User: A phenylalanine on a helix of my target, a DUF370 domain-containing protein from Bacillaceae, marks the site for this minibinder.

Target: MYLHIGEDTLVRTSEIIAILDKESTGFSDVLEEFLARRNQEIVNLSKKEYKSIVITKDQIYYSPLAAGTLKKRSQKLTVQEFPL

Starting binder: PSAAERAALREILGLARRVGDREAERRAREARRKFASPRARRQRVKVIILLPREGLVTIREPAIASIAILYVDLKLRVMQ

The two are predicted to dock like this:
């Protein structure tokens, strides 16, 4: 299952660790330290203003899509599991 | 605190202990102590994290959101 997070970028829903609202990024030194330490892993998908930060296993994406939108889309994809 | 936020606290402490990261454990205990105290500020945030049993959950309290970032950091280190 893949989630579109901006431009031509797809991310496996199973690899999504966290989604941060950009309007919320000033709340913690822990977040600032985390992003600074992993700066090499950041991929900016927004040409203007990003709305969310998508953290996956390998990459951190600055996405033009809102965090709530991405959460809703991801949950629809993961809930469609087939019972066996 | 919400049920999801309590679950996040449990998962963070469990993971920190399992990987032996005493600094992460100390930070999580300190944040948990601060969360139990009266808060004067009602800033709302939106931090969404993946929990093993609950799936994607939204953290709205800033103190818990800081702990959630520690959880994300620990998970990434374990996955390497």
């Amino acid at each position: 299952m893949y989630l579109h997070i901006g431009e031509d970028t797809l991310v496996r829903t199973s690899e999504i660790i966290a989604i941060l609202d950009k309007e919320s990024t000033g709340f913690s030194d822990v977040l600032e330290e985390f992003l600074a330490r992993r700066n090499q892993e950041i991929v900016n998908l927004s040409k203007k203003e990003y709305k969310s930060i998508v953290i996956t296993k390998d990459q951190i994406y600055y996405s033009p899509l809102a965090a709530g939108t991405l959460k809703k889309r991801s949950q629809k994809l993961t809930v469609q599991e087939f019972p066996l | 605190p919400s049920a999801a936020e309590r679950a996040a606290l449990r998962e963070i402490l469990g993971l920190a202990r399992r990987v032996g990261d005493r600094e992460a454990e100390r930070r999580a205990r300190e944040a948990r102590r601060k969360f139990a105290s009266p808060r004067a500020r009602r800033q709302r945030v939106k931090v969404i994290i993946l929990l093993p049993r609950e799936g994607l959950v939204t953290i709205r309290e800033p103190a818990i959101a800081s702990i959630a970032i520690l959880y994300v950091d620990l998970k990434l280190r374990v996955m390497q």

How do they meet?

Reply: That phenylalanine is target F34, which lies against the binder's fourth helix. The binder's first strand also pairs with the target's backbone at I17, I19 and D21. All structures and binding changes here are computed by a model rather than measured.

User: Binder V72, in the fourth helix, touches target I17, F34 and I55. Is V72E tolerated without loss of affinity?

Reply: No, predicted affinity falls. Glutamate keeps only the I17 contact, and binder D73 loses its salt bridge to target R38. A charge probably suits this hydrophobic patch poorly.

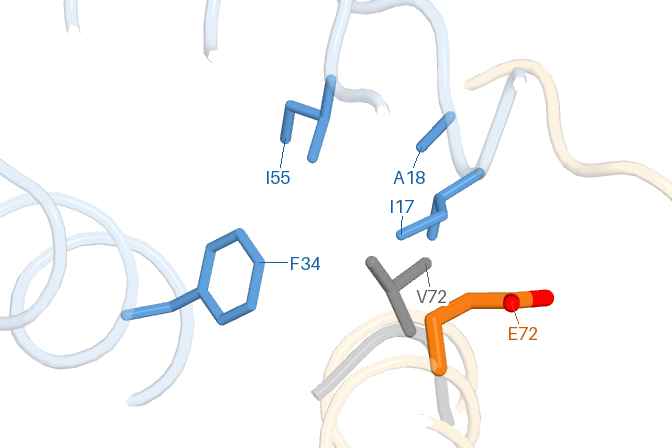
V72E beside target I17, F34 and I55, with the old side chain gray, the new one orange and target residues blue. Each close-up shows one of several predicted models, with close polar atoms joined by dashes; some don't hold up in repeat predictions, and the text doesn't count them.

User: First-strand L50 pairs with target I17, while fourth-helix L76 contacts target I17, F34, R38 and K57. What would you expect from L50W/L76D?

Reply: Probably weaker binding. Tryptophan keeps the pairing and reaches target T13, I16 and S74, but aspartate retains only R38, through a salt bridge. Losing L76's packing may be the cost, though the two effects aren't separated.

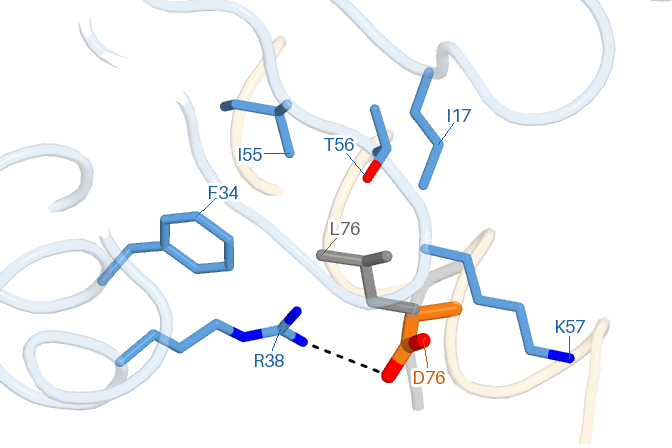
L76D with target I17, F34, R38 and K57.

User: Second-helix R27 grazes target E33, and fourth-helix I69 sits against target L20, V30, L31 and F34. Would R27V/I69H disrupt binding?

Reply: Yes, modelled binding weakens. Valine makes no lasting contact, and histidine keeps only V30 and L31. A polar ring may fit this greasy surface badly, but R27V could contribute.

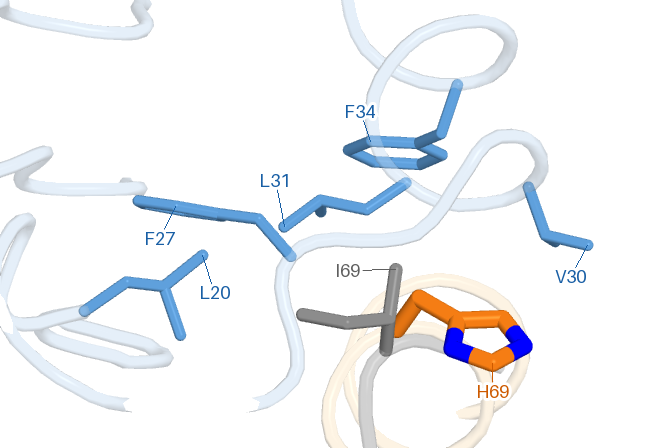
I69H with target L20, V30, L31 and F34.

User: Fourth-helix L70 rests on target V30. Is L70N tolerated?

Reply: Yes, with predicted affinity about unchanged. Asparagine only brushes V30, suggesting that contact matters little. The start remains the best design so far.

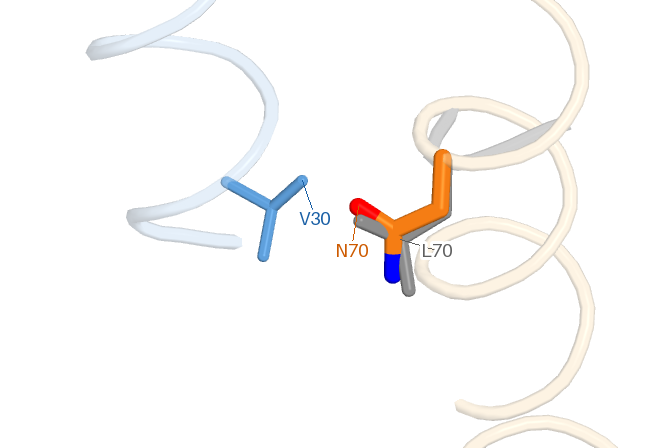
L70N with target V30.

User: Fourth-helix A65 touches target F27. What should A65M do to binding?

Reply: It is expected to weaken it. Methionine contacts target L20 and S24 instead, and binder V47 also loses F27. The longer side chain may crowd this corner.

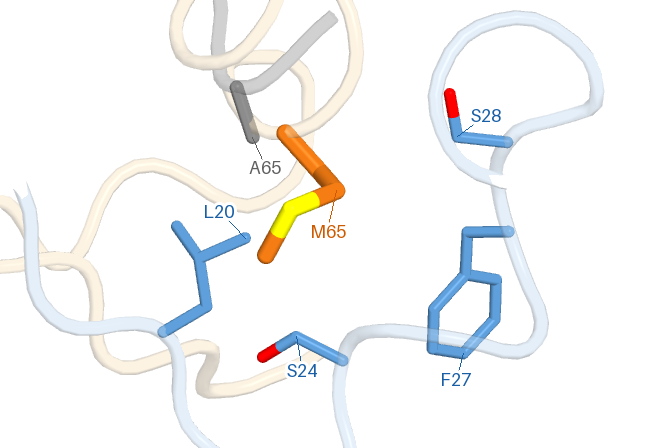
A65M with target L20, S24, F27 and S28.

User: Returning to binder L70, against target V30, would L70T disrupt binding?

Reply: No, predicted binding looks undisturbed. Threonine hardly reaches V30, so a large hydrophobic residue again seems optional here. The substitution isn't kept.

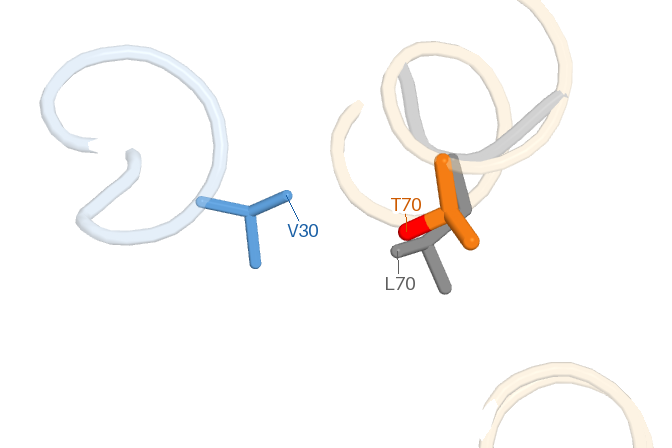
L70T with target V30.

User: Second-helix F35 has no stable target contact. Is F35Y tolerated?

Reply: Yes, and predicted affinity even improves. Tyrosine has no stable contact either, so the contacts don't explain the gain. This mutant becomes the best design so far.

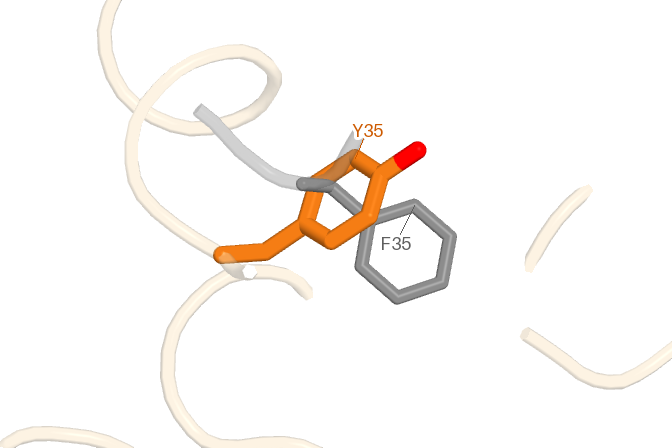
F35Y, with no target residue near enough to draw.

User: First-strand I48 pairs with target I19 and packs against it, A67 and K71. What would I48P do?

Reply: Greatly weaken binding, the model predicts. Proline touches only A67, the binder shifts, and binder K46 loses its pairing with target D21. Proline lacks a backbone amide hydrogen, which probably breaks up the strand pairing.

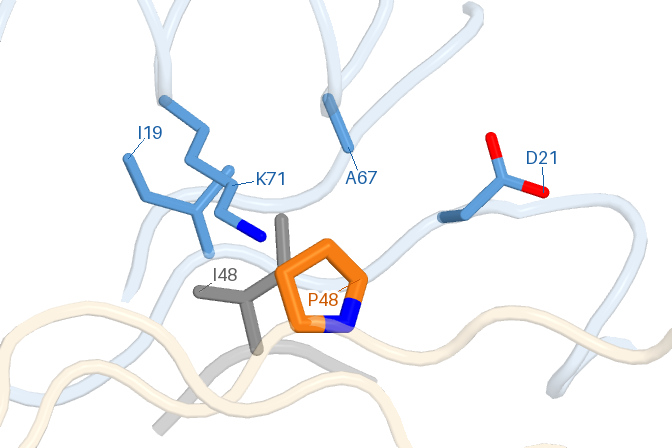
I48P with target I19, D21, A67 and K71.

User: First-strand I49 grazes target I17 and A18. Fourth-helix D73 touches target F34 and forms salt bridges with R37 and R38. Would I49R/D73E disrupt binding?

Reply: Yes, predicted binding is far weaker. Arginine finds no steady partner, glutamate keeps F34 and R37 but loses R38, and the binder shifts. A charge may unsettle the strand, or the longer acid may fit poorly; either could be responsible.

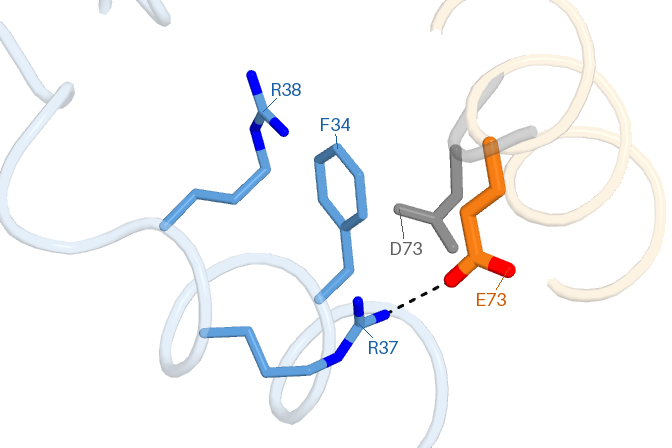
D73E with target F34, R37 and R38.

User: Binder L50 pairs with and touches target I17, while binder V72 meets target I17, F34 and I55. Is L50M/V72I tolerated?

Reply: Yes, computed affinity is about the same, and neither substitution is kept. Those contacts persist, and isoleucine adds target A18. Unlike glutamate, it presumably preserves the hydrophobic fit.

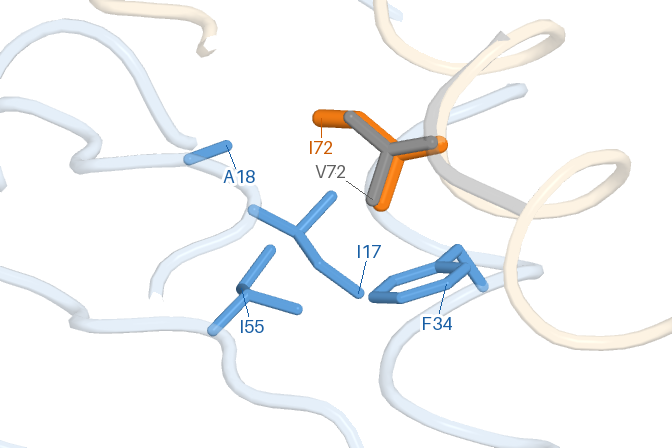
V72I with target I17, A18, F34 and I55.

User: What would you expect from A65L, at the binder alanine against target F27?

Reply: Weaker predicted binding. Leucine touches target S24, F27 and S28, but binder V47 loses F27, as it does with methionine. Both results suggest limited room at position 65.

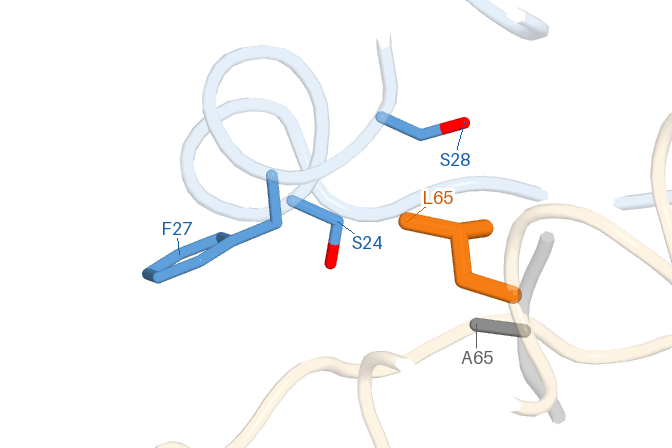
A65L with target S24, F27 and S28.

User: First-strand K46 touches target D21, and its backbone hydrogen-bonds to D21 and S24. Would K46H disrupt binding?

Reply: No, modelled binding is much the same. Histidine keeps all these contacts, probably because backbone bonds depend little on this side chain. K46 stays.

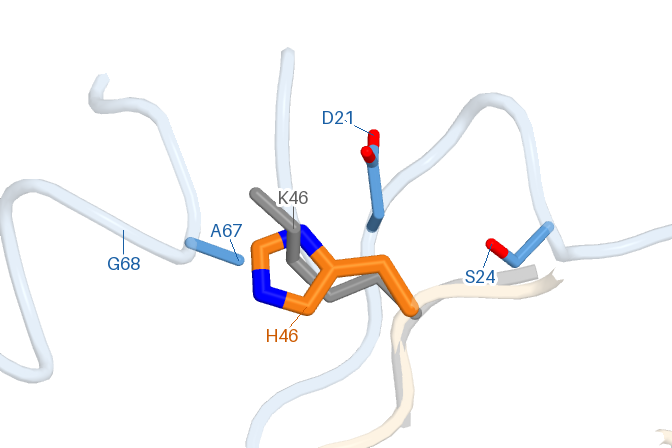
K46H with target D21, S24, A67 and G68.

User: Binder I49 brushes target I17 and A18, and its neighbour L50 pairs with I17. Is I49V/L50N tolerated?

Reply: Yes, and predicted affinity rises, making this the best design so far. Valine still only brushes the target, while asparagine keeps I17 and adds a hydrogen bond to target I16's backbone. Binder Y35 now bonds to target F27's backbone too. This mutant alone can't show which substitution helps.

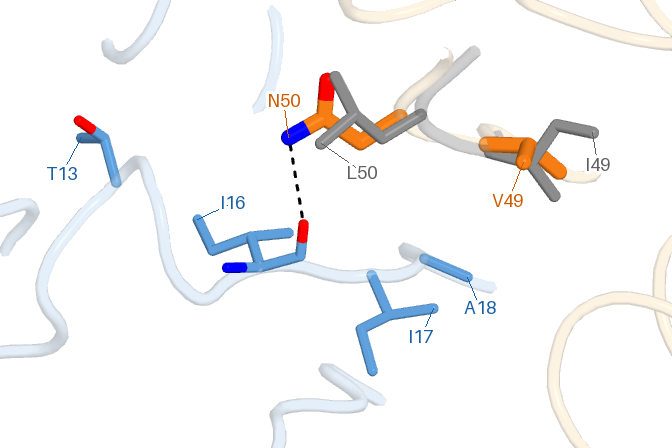
I49V/L50N with target T13, I16, I17 and A18.

User: Given binder N50's bond to target I16, what would reverting it with N50L do?

Reply: Probably nothing to predicted affinity. Leucine loses that bond but keeps I17, which suggests the bond is dispensable and I49V matters more to the earlier gain. N50 is retained.

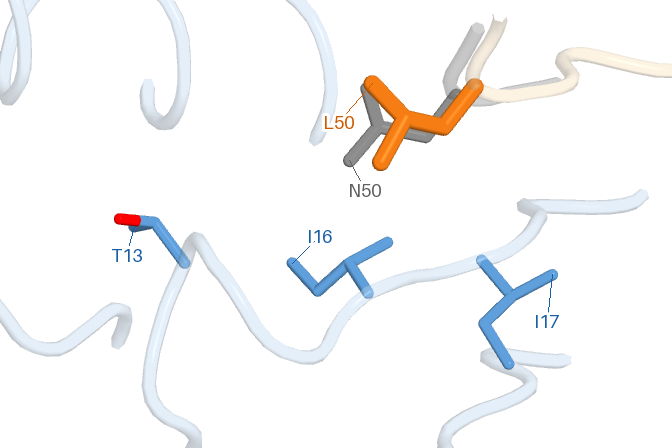
N50L with target T13, I16 and I17.

User: First-helix L15 makes no lasting target contact. Would L15F disrupt binding?

Reply: No, it enhances predicted binding and is carried forward. Phenylalanine makes no lasting contact either, leaving the gain unexplained.

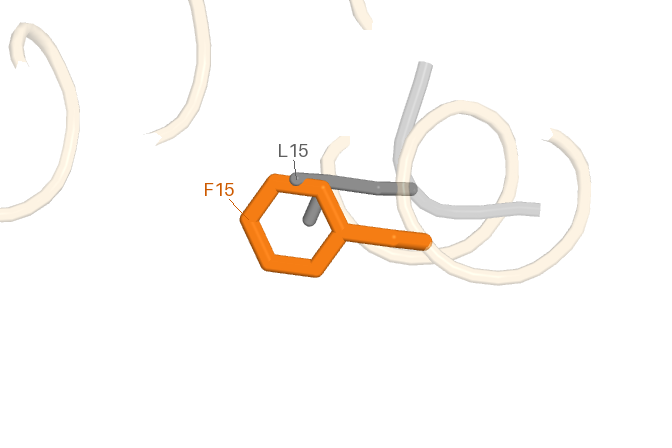
L15F, with no target residue near enough to draw.

User: Binder R27 now forms a salt bridge with target E33. Is R27M tolerated?

Reply: Yes, computed affinity barely moves. The bridge disappears and other contacts rearrange, with binder E30 reaching target V30, for example, which may compensate. R27 stays.

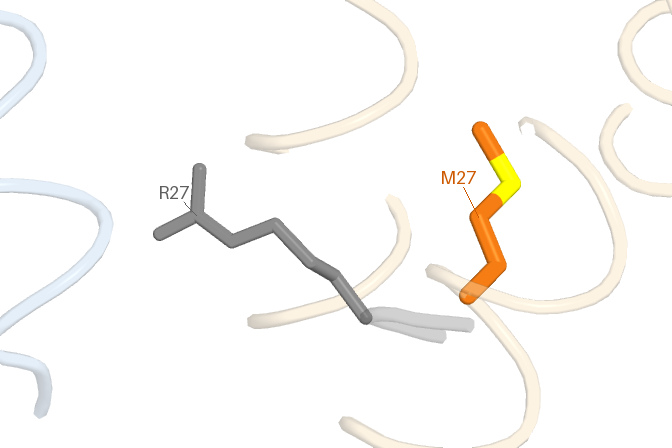
R27M, with the old binder laid onto the new pose and no target residue near enough to draw.

User: Binder Y35 bonds to target F27's backbone, and second-strand L56 touches target K71. What would Y35F/L56F do?

Reply: Little change in binding is expected, and neither substitution is kept. F35 trades the hydrogen bond for packing against F27, while F56 touches target I16, K71 and S74. The effects could be small or could cancel.

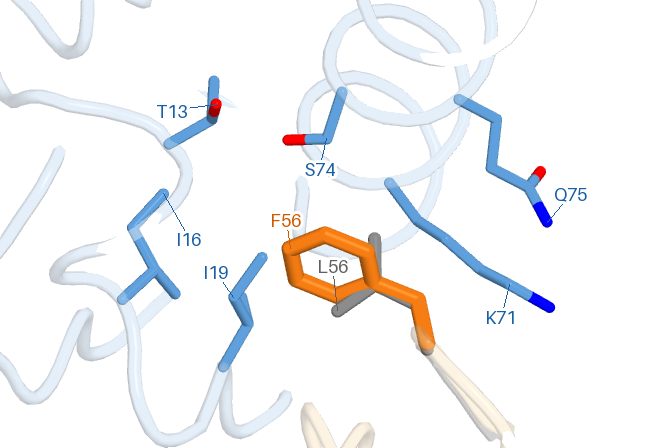
L56F with target I16, K71 and S74.

User: Which design comes out best overall?

Reply: The one carrying L15F/F35Y/I49V/L50N. It is predicted to bind far better than the start, with a confidently modelled interface.

Its sequence: PSAAERAALREILGFARRVGDREAERRAREARRKYASPRARRQRVKVIVNLPREGLVTIREPAIASIAILYVDLKLRVMQ

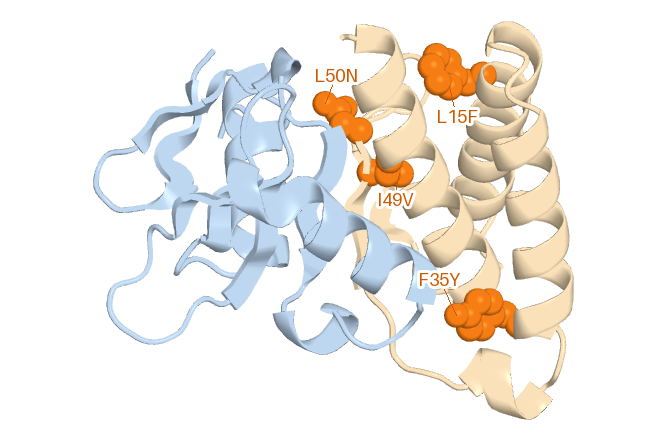
The whole final complex, with the target pale blue, the binder pale orange and side chains that differ from the start as orange spheres.

User: So what does this target want from a binder?

Reply: The predictions favor a strand paired with target I17, I19 and D21 through binder positions 50, 48 and 46. Side chains can vary at 46 and 50, while isoleucine suits 48 and valine appears to suit 49.

Alongside it, they favor a helix placing hydrophobic I69, valine or isoleucine at 72, and L76 around target F34, with binder D73 reaching target R37 and R38. Binder position 65 does best small, whereas 70 accepts polar residues. Phenylalanine at 15 and tyrosine at 35 are favored for less clear reasons.

They argue against proline at 48, bulk at 65 and an acid at 72. With less certainty, since these come in double mutants, they also disfavor histidine at 69, aspartate at 76, and arginine at 49 together with glutamate at 73.